# Reading a nanobody interface with a DCL family protein

The starting design is a nanobody (VHH) of 117 residues, and it has no reliably defined position on its target, a DCL family protein from Alphaproteobacteria. Every structure and binding effect described here is computed, not measured.

Target sequence: MGKSRKIKIKTRTFENAGDATAFFKEILNRYEIGKRLTQEDSADLMALLERHDERDEKIGSGVAGFIVDAPPEDAPPFSTRCFWIVQNSGNIVDFSYKHCLERKPSD

Starting design: EVQLVESGGGLVQPGGSLTLSCAASGFTVSGLVLAWYRQAPGKKRELVAYIFDDGDIAYMKSVKGRFTISRDNAKNSVYLQMNSLRAEDTAVYYCAARDTDLGLEYWGQGTLVTVSS

Modelled complex:
């Protein structure tokens, strides 16, 4: 069988990318639009964000919290939700959990 | 009967200012998350600013320092003060109100802001 790619982040280990995808999709779907994530869910997103190749830009001045809202309107029609970072500065920026789970050399 | 109505849009020169207002009727904004979005011609609608039910505020990076969101629960309204306007701020601006506990969402019909010489 082809290579199984474990995904390890500070808070969790997933046996493959599919399991990680399902986990973060479930978090994304359990929040109403505009609702702040709990501290526990935010810790998982912080750990995931470490995999993002633009991590420093996404973190900016520091992460005050996360919310769920509609993606930028250039997304495919079926995409209605994404994670947004509220930075300590008061800036808000989006990020893709799927992008965070893309294959990296260190996998 | 349930409405959000935006007002205050118009034509303004670069560097100018406008205040957008959004008044709710048929429901109370107190305790709701209020937001402004905008949609430029040929582009998708984008988030501009949030004011949360506890009063915390967040802005898109491109508008922070130039735009100020505020709420007045007694007047059942949310505002967007826009200063130092630029051509890229040209858009239809929409307000939204969300009851995040009940999953209810209300939208206005939009007010056009045009920034042009």
């Amino acid at each position: 069988m082809g290579k199984s790619r474990k995904i390890k982040i500070k808070t969790r280990t997933f046996e493959n990318a599919g399991d990680a995808t399902a986990f973060f999709k479930e978090i994304l779907n359990r929040y109403e639009i505009g609702k702040r994530l709990t501290q526990e869910d935010s810790a998982d997103l912080m750990a995931l964000l470490e995999r993002h190749d633009e991590r420093d830009e996404k973190i900016g001045s520091g992460v005050a919290g996360f919310i769920v809202d509609a993606p930028p309107e250039d997304a495919p029609p079926f995409s209605t939700r994404c994670f947004w970072i509220v930075q300590n500065s008061g800036n808000i920026v989006d990020f893709s959990y799927k992008h965070c789970l893309e294959r990296k050399p260190s996998d | 009967e349930v409405q959000l109505v935006e007002s205050g849009g118009g034509l303004v020169q670069p560097g100018g200012s406008l205040t957008l207002s959004c008044a709710a009727s048929g429901f109370t904004v107190s305790g709701l998350v209020l937001a402004w979005y905008r949609q430029a011609p040929g582009k998708k609608r984008e988030l501009v600013a949030y004011i949360f039910d506890d009063g915390d505020i967040a802005y898109m990076k491109s508008v922070k320092g130039r735009f100020t969101i505020s709420r007045d629960n007694a007047k059942n309204s949310v505002y967007l003060q826009m200063n130092s306007l630029r051509a890229e701020d040209t858009a239809v601006y929409y307000c939204a109100a969300r009851d995040t506990d009940l999953g209810l969402e209300y939208w206005g019909q939009g007010t056009l802001v045009t920034v042009s010489s």

Residues are numbered sequentially along each chain, not by an antibody scheme. Each round compares a variant with the working design, which is the best so far and initially the starting design.

## Round 1: Phe52Met

Q: Does Phe52Met strengthen or weaken the complex with the target?

A: It is predicted to weaken it. A flexible thioether chain replaces an aromatic ring in the binder's CDR2. Neither version docks reliably, so contacts cannot explain the loss. The working design keeps Phe52.

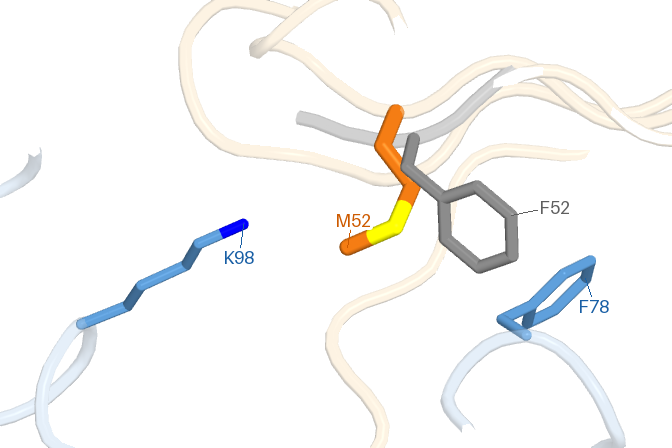
Phe52Met near target Phe78 and Lys98, with the old binder laid onto the new pose, the old side chain gray, the new one orange and target residues blue. These views use one predicted model apiece and draw its polar contacts as dashes; the description keeps to bonds found in a majority of the models.

## Round 2: Arg98Tyr

Q: What's the likely effect of Arg98Tyr?

A: Likely a loss in predicted binding. This CDR3 position trades a positive charge for a neutral aromatic ring. Its partners are uncertain both before and after, and Arg98 stays.

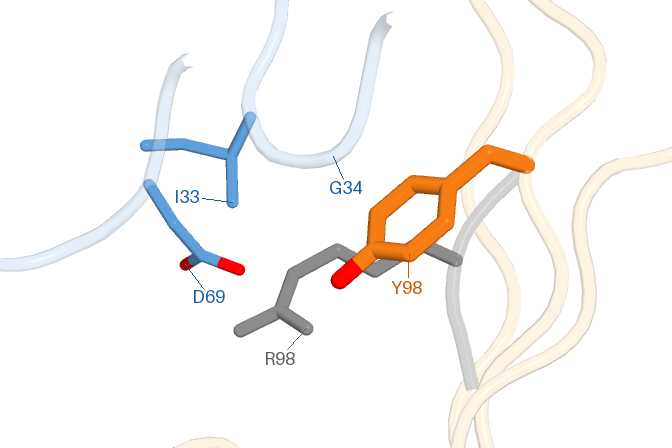
Arg98Tyr with target Ile33, Gly34 and Asp69.

## Round 3: Asp54Glu

Q: How does Asp54Glu affect binding strength?

A: Computed binding strength decreases. The CDR2 side chain keeps its charge and grows by a methylene group. Length may matter here, but there is no dependable pose to show why. Asp54 is retained.

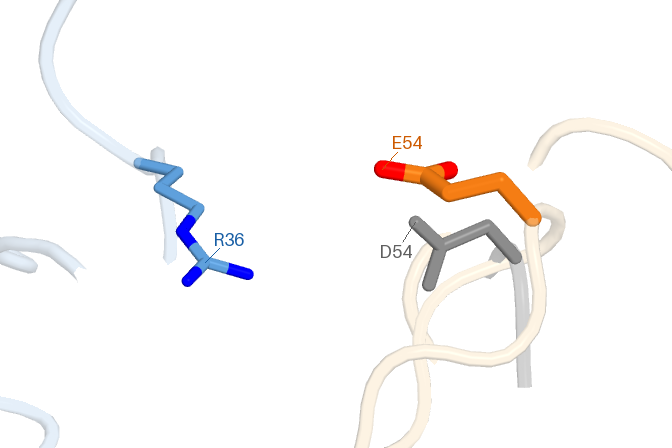
Asp54Glu with target Arg36.

## Round 4: Ala58Gly

Q: Does Ala58Gly strengthen or weaken the complex?

A: It weakens the modelled complex. Glycine removes a methyl group from CDR2 and frees the backbone. Either could be costly, though the docking is too uncertain to tell. Ala58 stays.

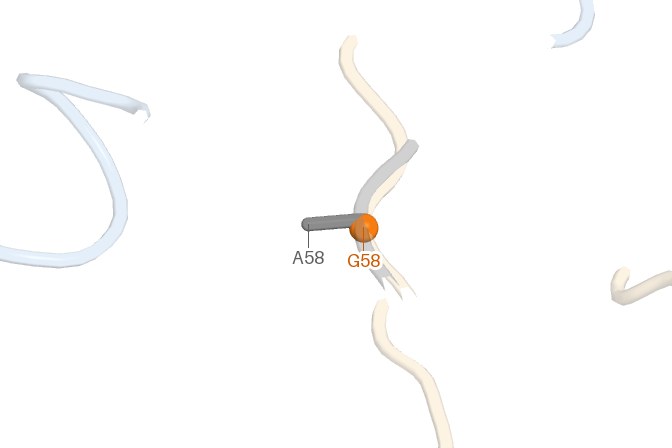
Ala58Gly, with the old binder laid onto the new pose and no target residue close enough to draw.

## Round 5: Thr100Asp

Q: What's the likely effect of Thr100Asp?

A: A loss in binding is expected. A neutral, branched residue in CDR3 becomes acidic. With neither design settled on the target, the cause remains open, and the mutation is dropped.

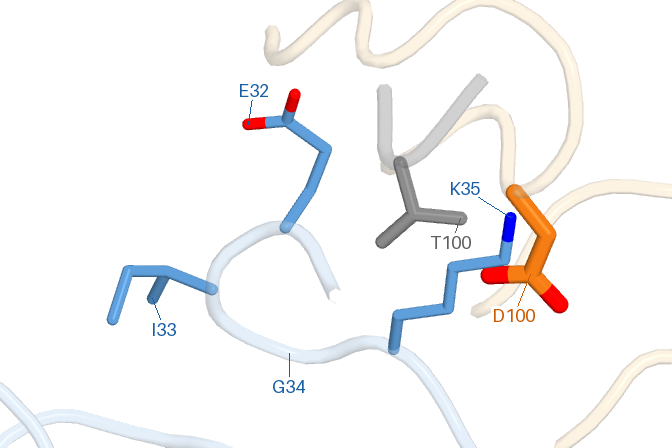
Thr100Asp with target Glu32, Ile33, Gly34 and Lys35.

## Round 6: Arg98Lys

Q: What is the impact of Arg98Lys on binding strength?

A: Predicted binding strength decreases. Lysine preserves the positive charge in CDR3, so charge alone seems unable to stand in for arginine. No trustworthy contacts are available to test that idea. Arg98 remains.

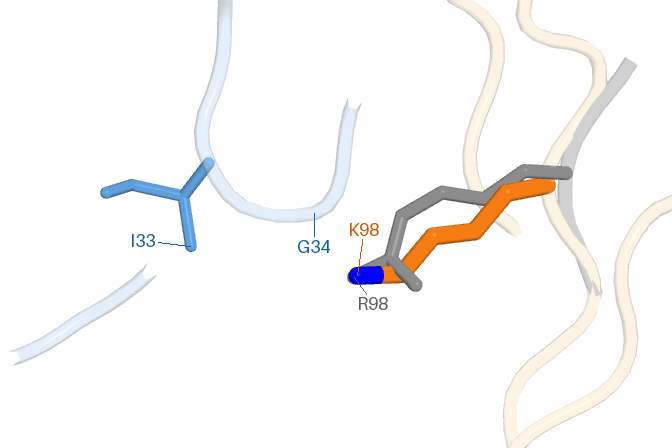
Arg98Lys near target Ile33 and Gly34, with the old binder laid onto the new pose.

## Round 7: Asp54Lys

Q: Does Asp54Lys make the complex stronger or weaker?

A: Weaker, according to the prediction. The mutation reverses a CDR2 charge and lengthens the side chain. Since glutamate also loses, a short acid may suit this position, although the placement is still unresolved. Asp54 stays.

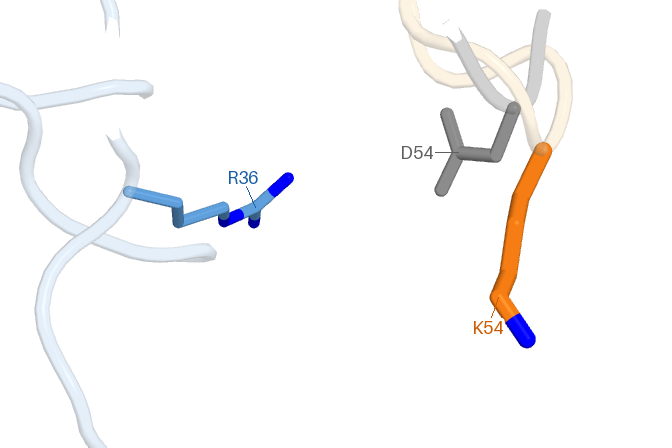
Asp54Lys with target Arg36.

## Round 8: Phe52Glu

Q: What's the likely effect of Phe52Glu?

A: Likely a loss in computed binding. Both hydrophobic methionine and charged glutamate now fall short at this CDR2 position, which suggests that the ring is useful. The poses are too doubtful to say more, and the working design is still the starting one.

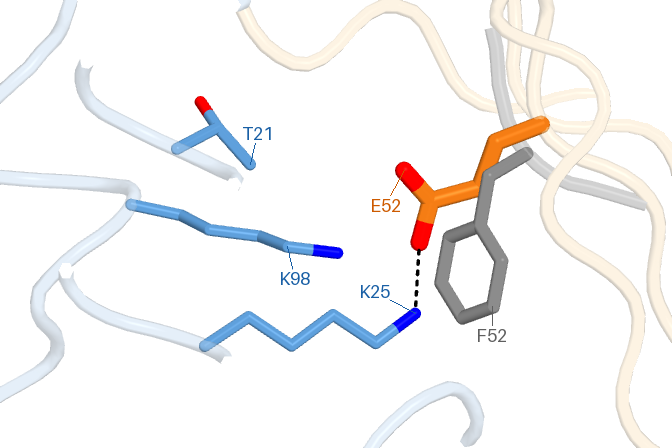
Phe52Glu near target Thr21, Lys25 and Lys98, with the old binder laid onto the new pose.

## Round 9: Ile57Met

Q: How does Ile57Met affect binding strength?

A: Predicted binding strength increases greatly. The nanobody now takes a well-defined position on the target, yet Met57 in its CDR2 only grazes target Gly90. So light a contact does not explain the gain. Replacing a β-branched side chain with a flexible, unbranched one may let the neighbouring stretch of CDR2 fit the target better. Ile57Met enters the working design.

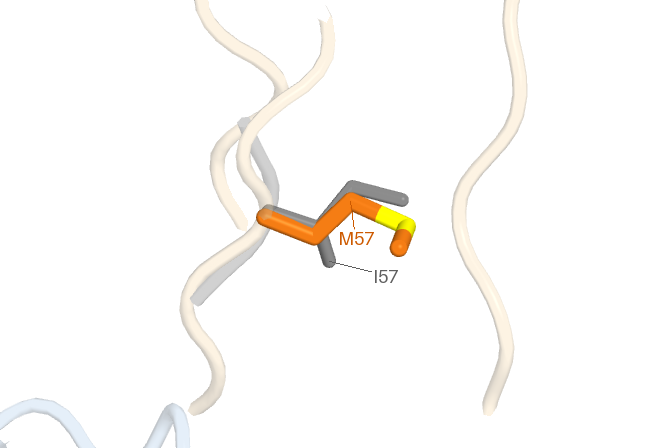
Ile57Met, with no target residue close enough to draw.

## Round 10: Tyr50Val

Q: Does Tyr50Val strengthen or weaken the complex?

A: It is predicted to weaken it severely. In the working design, Tyr50 of CDR2 rests against target Gly34, Ile67 and Asp69 and forms a hydrogen bond with that aspartate. Valine has neither the reach nor the hydroxyl, which probably explains why the defined pose disappears. Tyr50 is kept.

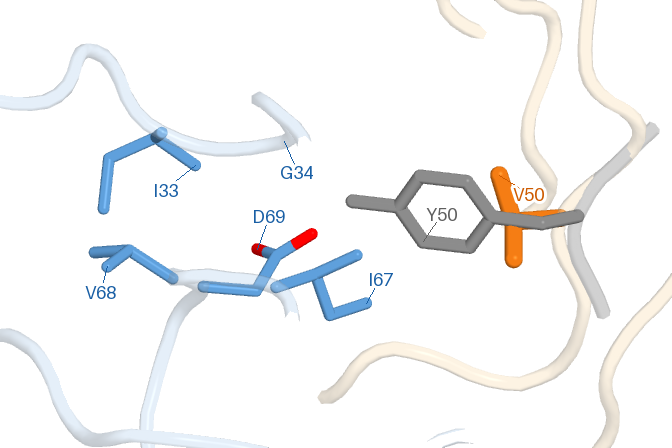
Tyr50Val with target Ile33, Gly34, Ile67, Val68 and Asp69.

## Round 11: Tyr50Leu

Q: What's the likely effect of Tyr50Leu?

A: Likely a large loss in modelled binding. Leucine is longer than valine and could in principle suit target Ile67, but it offers no flat ring and no hydrogen bond to target Asp69. The docking again becomes unreliable, so hydrophobic bulk appears insufficient. Tyr50 stays.

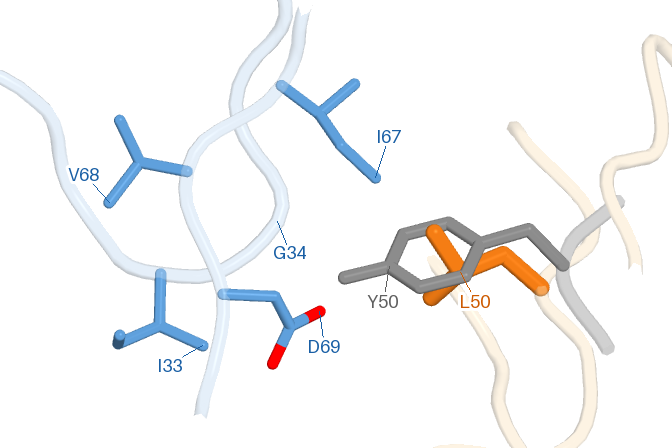
Tyr50Leu with target Ile33, Gly34, Ile67, Val68 and Asp69.

## Round 12: Gly103Arg

Q: What is the impact of Gly103Arg on binding strength?

A: Computed binding strength falls sharply. Gly103 in CDR3 just brushes target Glu32. Arginine might seem a natural partner for that acid, but the variant has no settled placement. The loop may need the small size or backbone freedom of glycine, which the working design retains.

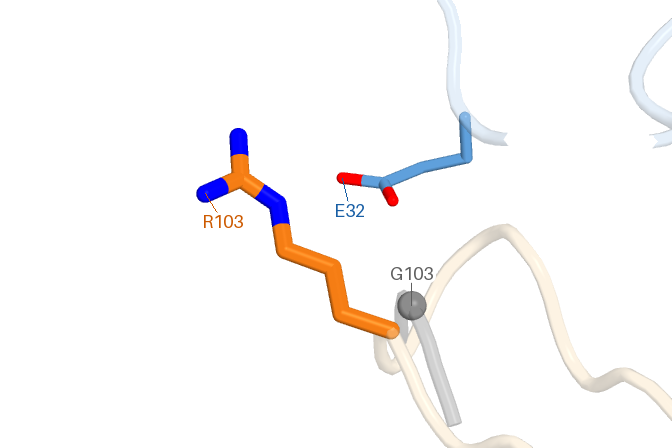
Gly103Arg with target Glu32.

## Round 13: Ala58Glu

Q: Does Ala58Glu strengthen or weaken the complex?

A: It greatly weakens the predicted complex. Ala58 in CDR2 lies against target Ile92, and with glutamate the pose becomes uncertain. A larger, charged group probably fits poorly beside that hydrophobic side chain. Together with the earlier loss for glycine, this points to a small nonpolar residue. Ala58 remains.

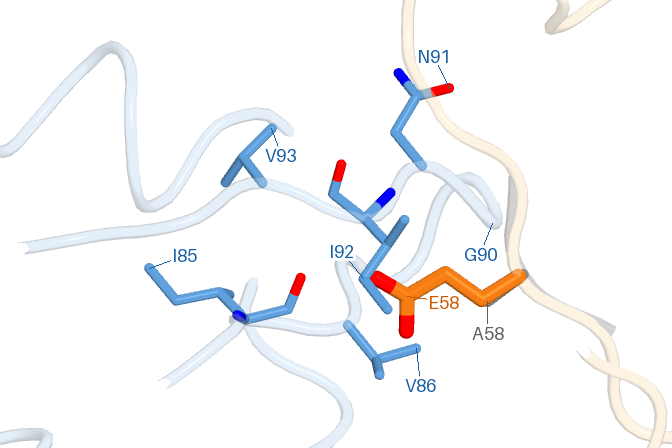
Ala58Glu with target residues including Val86, Gly90, Asn91 and Ile92.

## Round 14: Val29Ile

Q: What's the likely effect of Val29Ile?

A: Likely a gain in predicted binding. Neither residue at this CDR1 position makes a lasting contact with the target, so the interface does not account for the result. The extra carbon might improve packing within the nanobody. The working design now carries Val29Ile+Ile57Met.

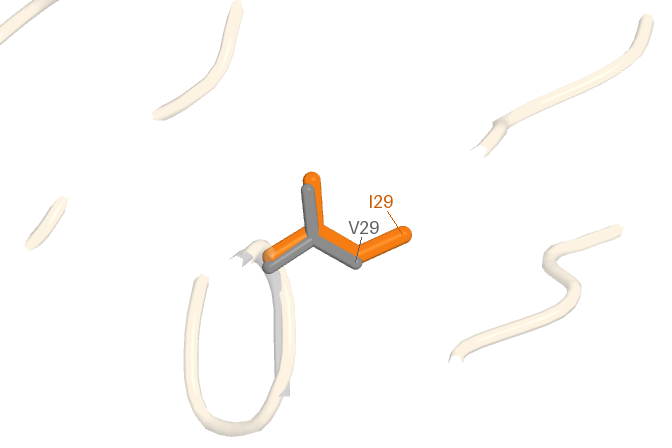
Val29Ile, with no target residue close enough to draw.

## Round 15: Asp56Val

Q: How does Asp56Val affect binding strength?

A: Modelled binding strength increases. Asp56 in CDR2 forms a salt bridge with target Arg36, whereas valine makes only glancing contact with target Arg36 and Val86. New packing appears elsewhere: binder Leu47 meets target Trp84, and binder Phe52 meets target Val86.

A plausible reading is that a nonpolar residue lets the binder settle against this hydrophobic patch, which more than repays the lost salt bridge. The working design becomes Val29Ile+Asp56Val+Ile57Met.

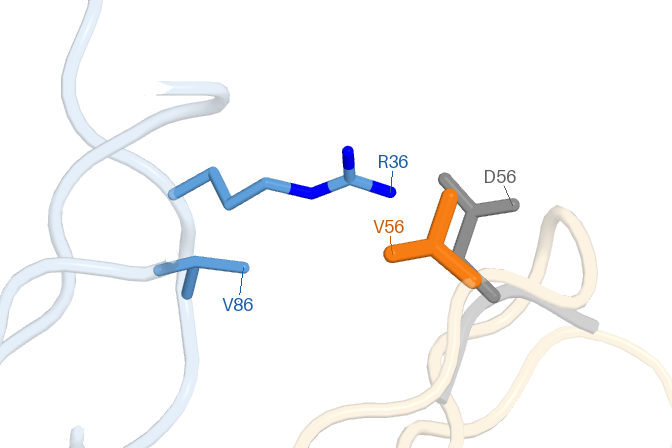
Asp56Val with target Arg36 and Val86.

## Round 16: Tyr50Phe

Q: Does Tyr50Phe make the complex stronger or weaker?

A: Much weaker, as computed. Phenylalanine keeps the ring and lacks only the hydroxyl, yet the binder no longer holds a clear pose. Valine, leucine and phenylalanine all lack a side-chain donor for target Asp69, so loss of that hydrogen bond is the simplest shared explanation. Tyr50 is retained.

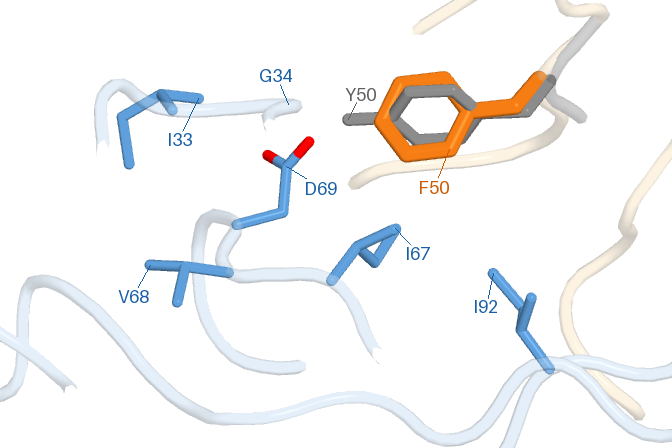
Tyr50Phe with target residues including Gly34, Ile67, Asp69 and Ile92.

## Round 17: Gly103Tyr

Q: What's the likely effect of Gly103Tyr?

A: A loss in binding is predicted. Tyrosine presses against target Glu32, which glycine only skims, but binder Thr100 loses its contact with target Gly34. Added bulk seems to buy a local contact while disturbing the rest of CDR3, a reading that also fits the arginine result. Gly103 stays.

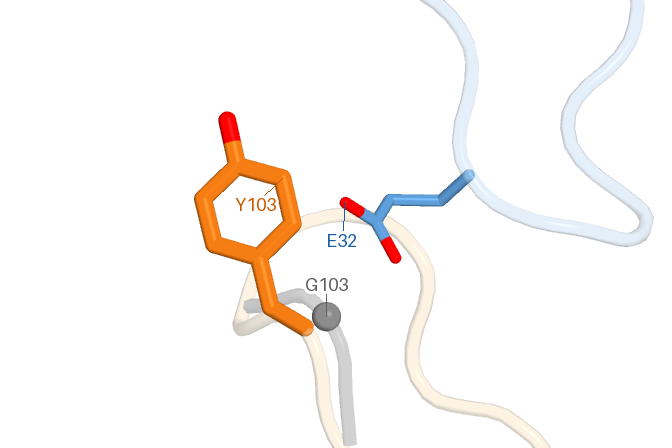
Gly103Tyr with target Glu32.

## Round 18: Asp54Glu

Q: What is the impact of Asp54Glu on the present working design?

A: Predicted binding strength drops steeply. Asp54 in CDR2 forms a salt bridge with target Arg36, while the glutamate variant cannot be placed reliably. The charge is unchanged, so the longer side chain probably spoils the geometry of the pairing or the loop. This agrees with the losses in rounds 3 and 7, and Asp54 is kept.

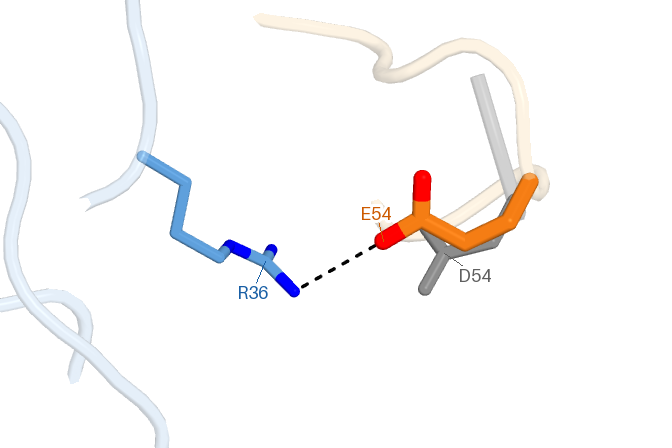
Asp54Glu with target Arg36.

## The best design: Val29Ile+Asp56Val+Ile57Met

This variant ranks highest in the series. It is predicted to bind far better than the starting design, and its interface is modelled with confidence.

Final sequence: EVQLVESGGGLVQPGGSLTLSCAASGFTISGLVLAWYRQAPGKKRELVAYIFDDGVMAYMKSVKGRFTISRDNAKNSVYLQMNSLRAEDTAVYYCAARDTDLGLEYWGQGTLVTVSS

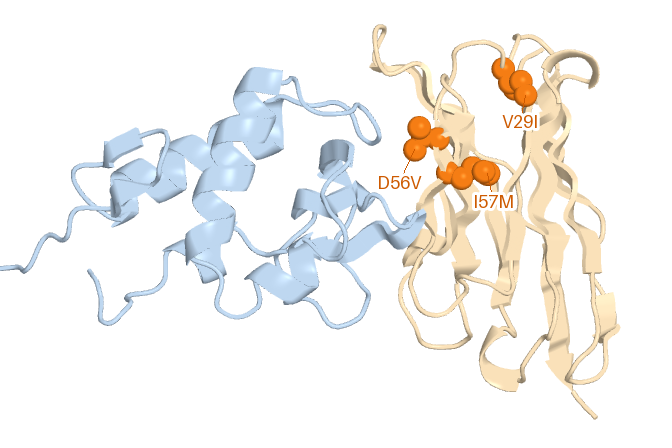
The whole complex, with the target pale blue, the binder pale orange and the side chains of Val29Ile+Asp56Val+Ile57Met as orange spheres.

## What this target wants from a binder

The predictions favor an interface built around CDR2. Binder position 50 needs tyrosine, with its ring against target Gly34 and Ile67 and its hydroxyl bonded to target Asp69. Position 54 favors aspartate opposite target Arg36, and position 58 favors alanine against target Ile92. Binder Phe52 covers target Arg36, Ile67 and Val86, and an aromatic ring seems preferable there, though the alternatives are compared only in the poorly docked starting design.

In CDR3, binder Arg98 leans on target Ile33, binder Thr100 lies against target Gly34 and Lys35, and binder Asp101 forms a salt bridge with that lysine. Glycine is the favored residue at binder position 103.

Other modelled contacts are untested by mutation. The backbone of binder Tyr59 forms hydrogen bonds with the backbone of target Gly90 and Ile92. From the nanobody framework, Leu47 and Met60 cover target Trp84 and Ile92, and Tyr37 bonds to target Asp69. Binder Lys43 and Lys44 lie against target Glu73, while binder Lys64 bonds to the backbone of target Ser89.

The predictions also favor methionine at binder position 57, valine at 56 and isoleucine at 29. These nonpolar residues touch the target little or not at all, so their benefit is probably indirect. The changes to avoid, by the same predictions, are removing the hydroxyl at 50, lengthening the acid or reversing its charge at 54, placing glycine or glutamate at 58, and adding bulk at 103. Tyrosine or lysine at 98 and aspartate at 100 are disfavored too, on the weaker evidence of the starting design.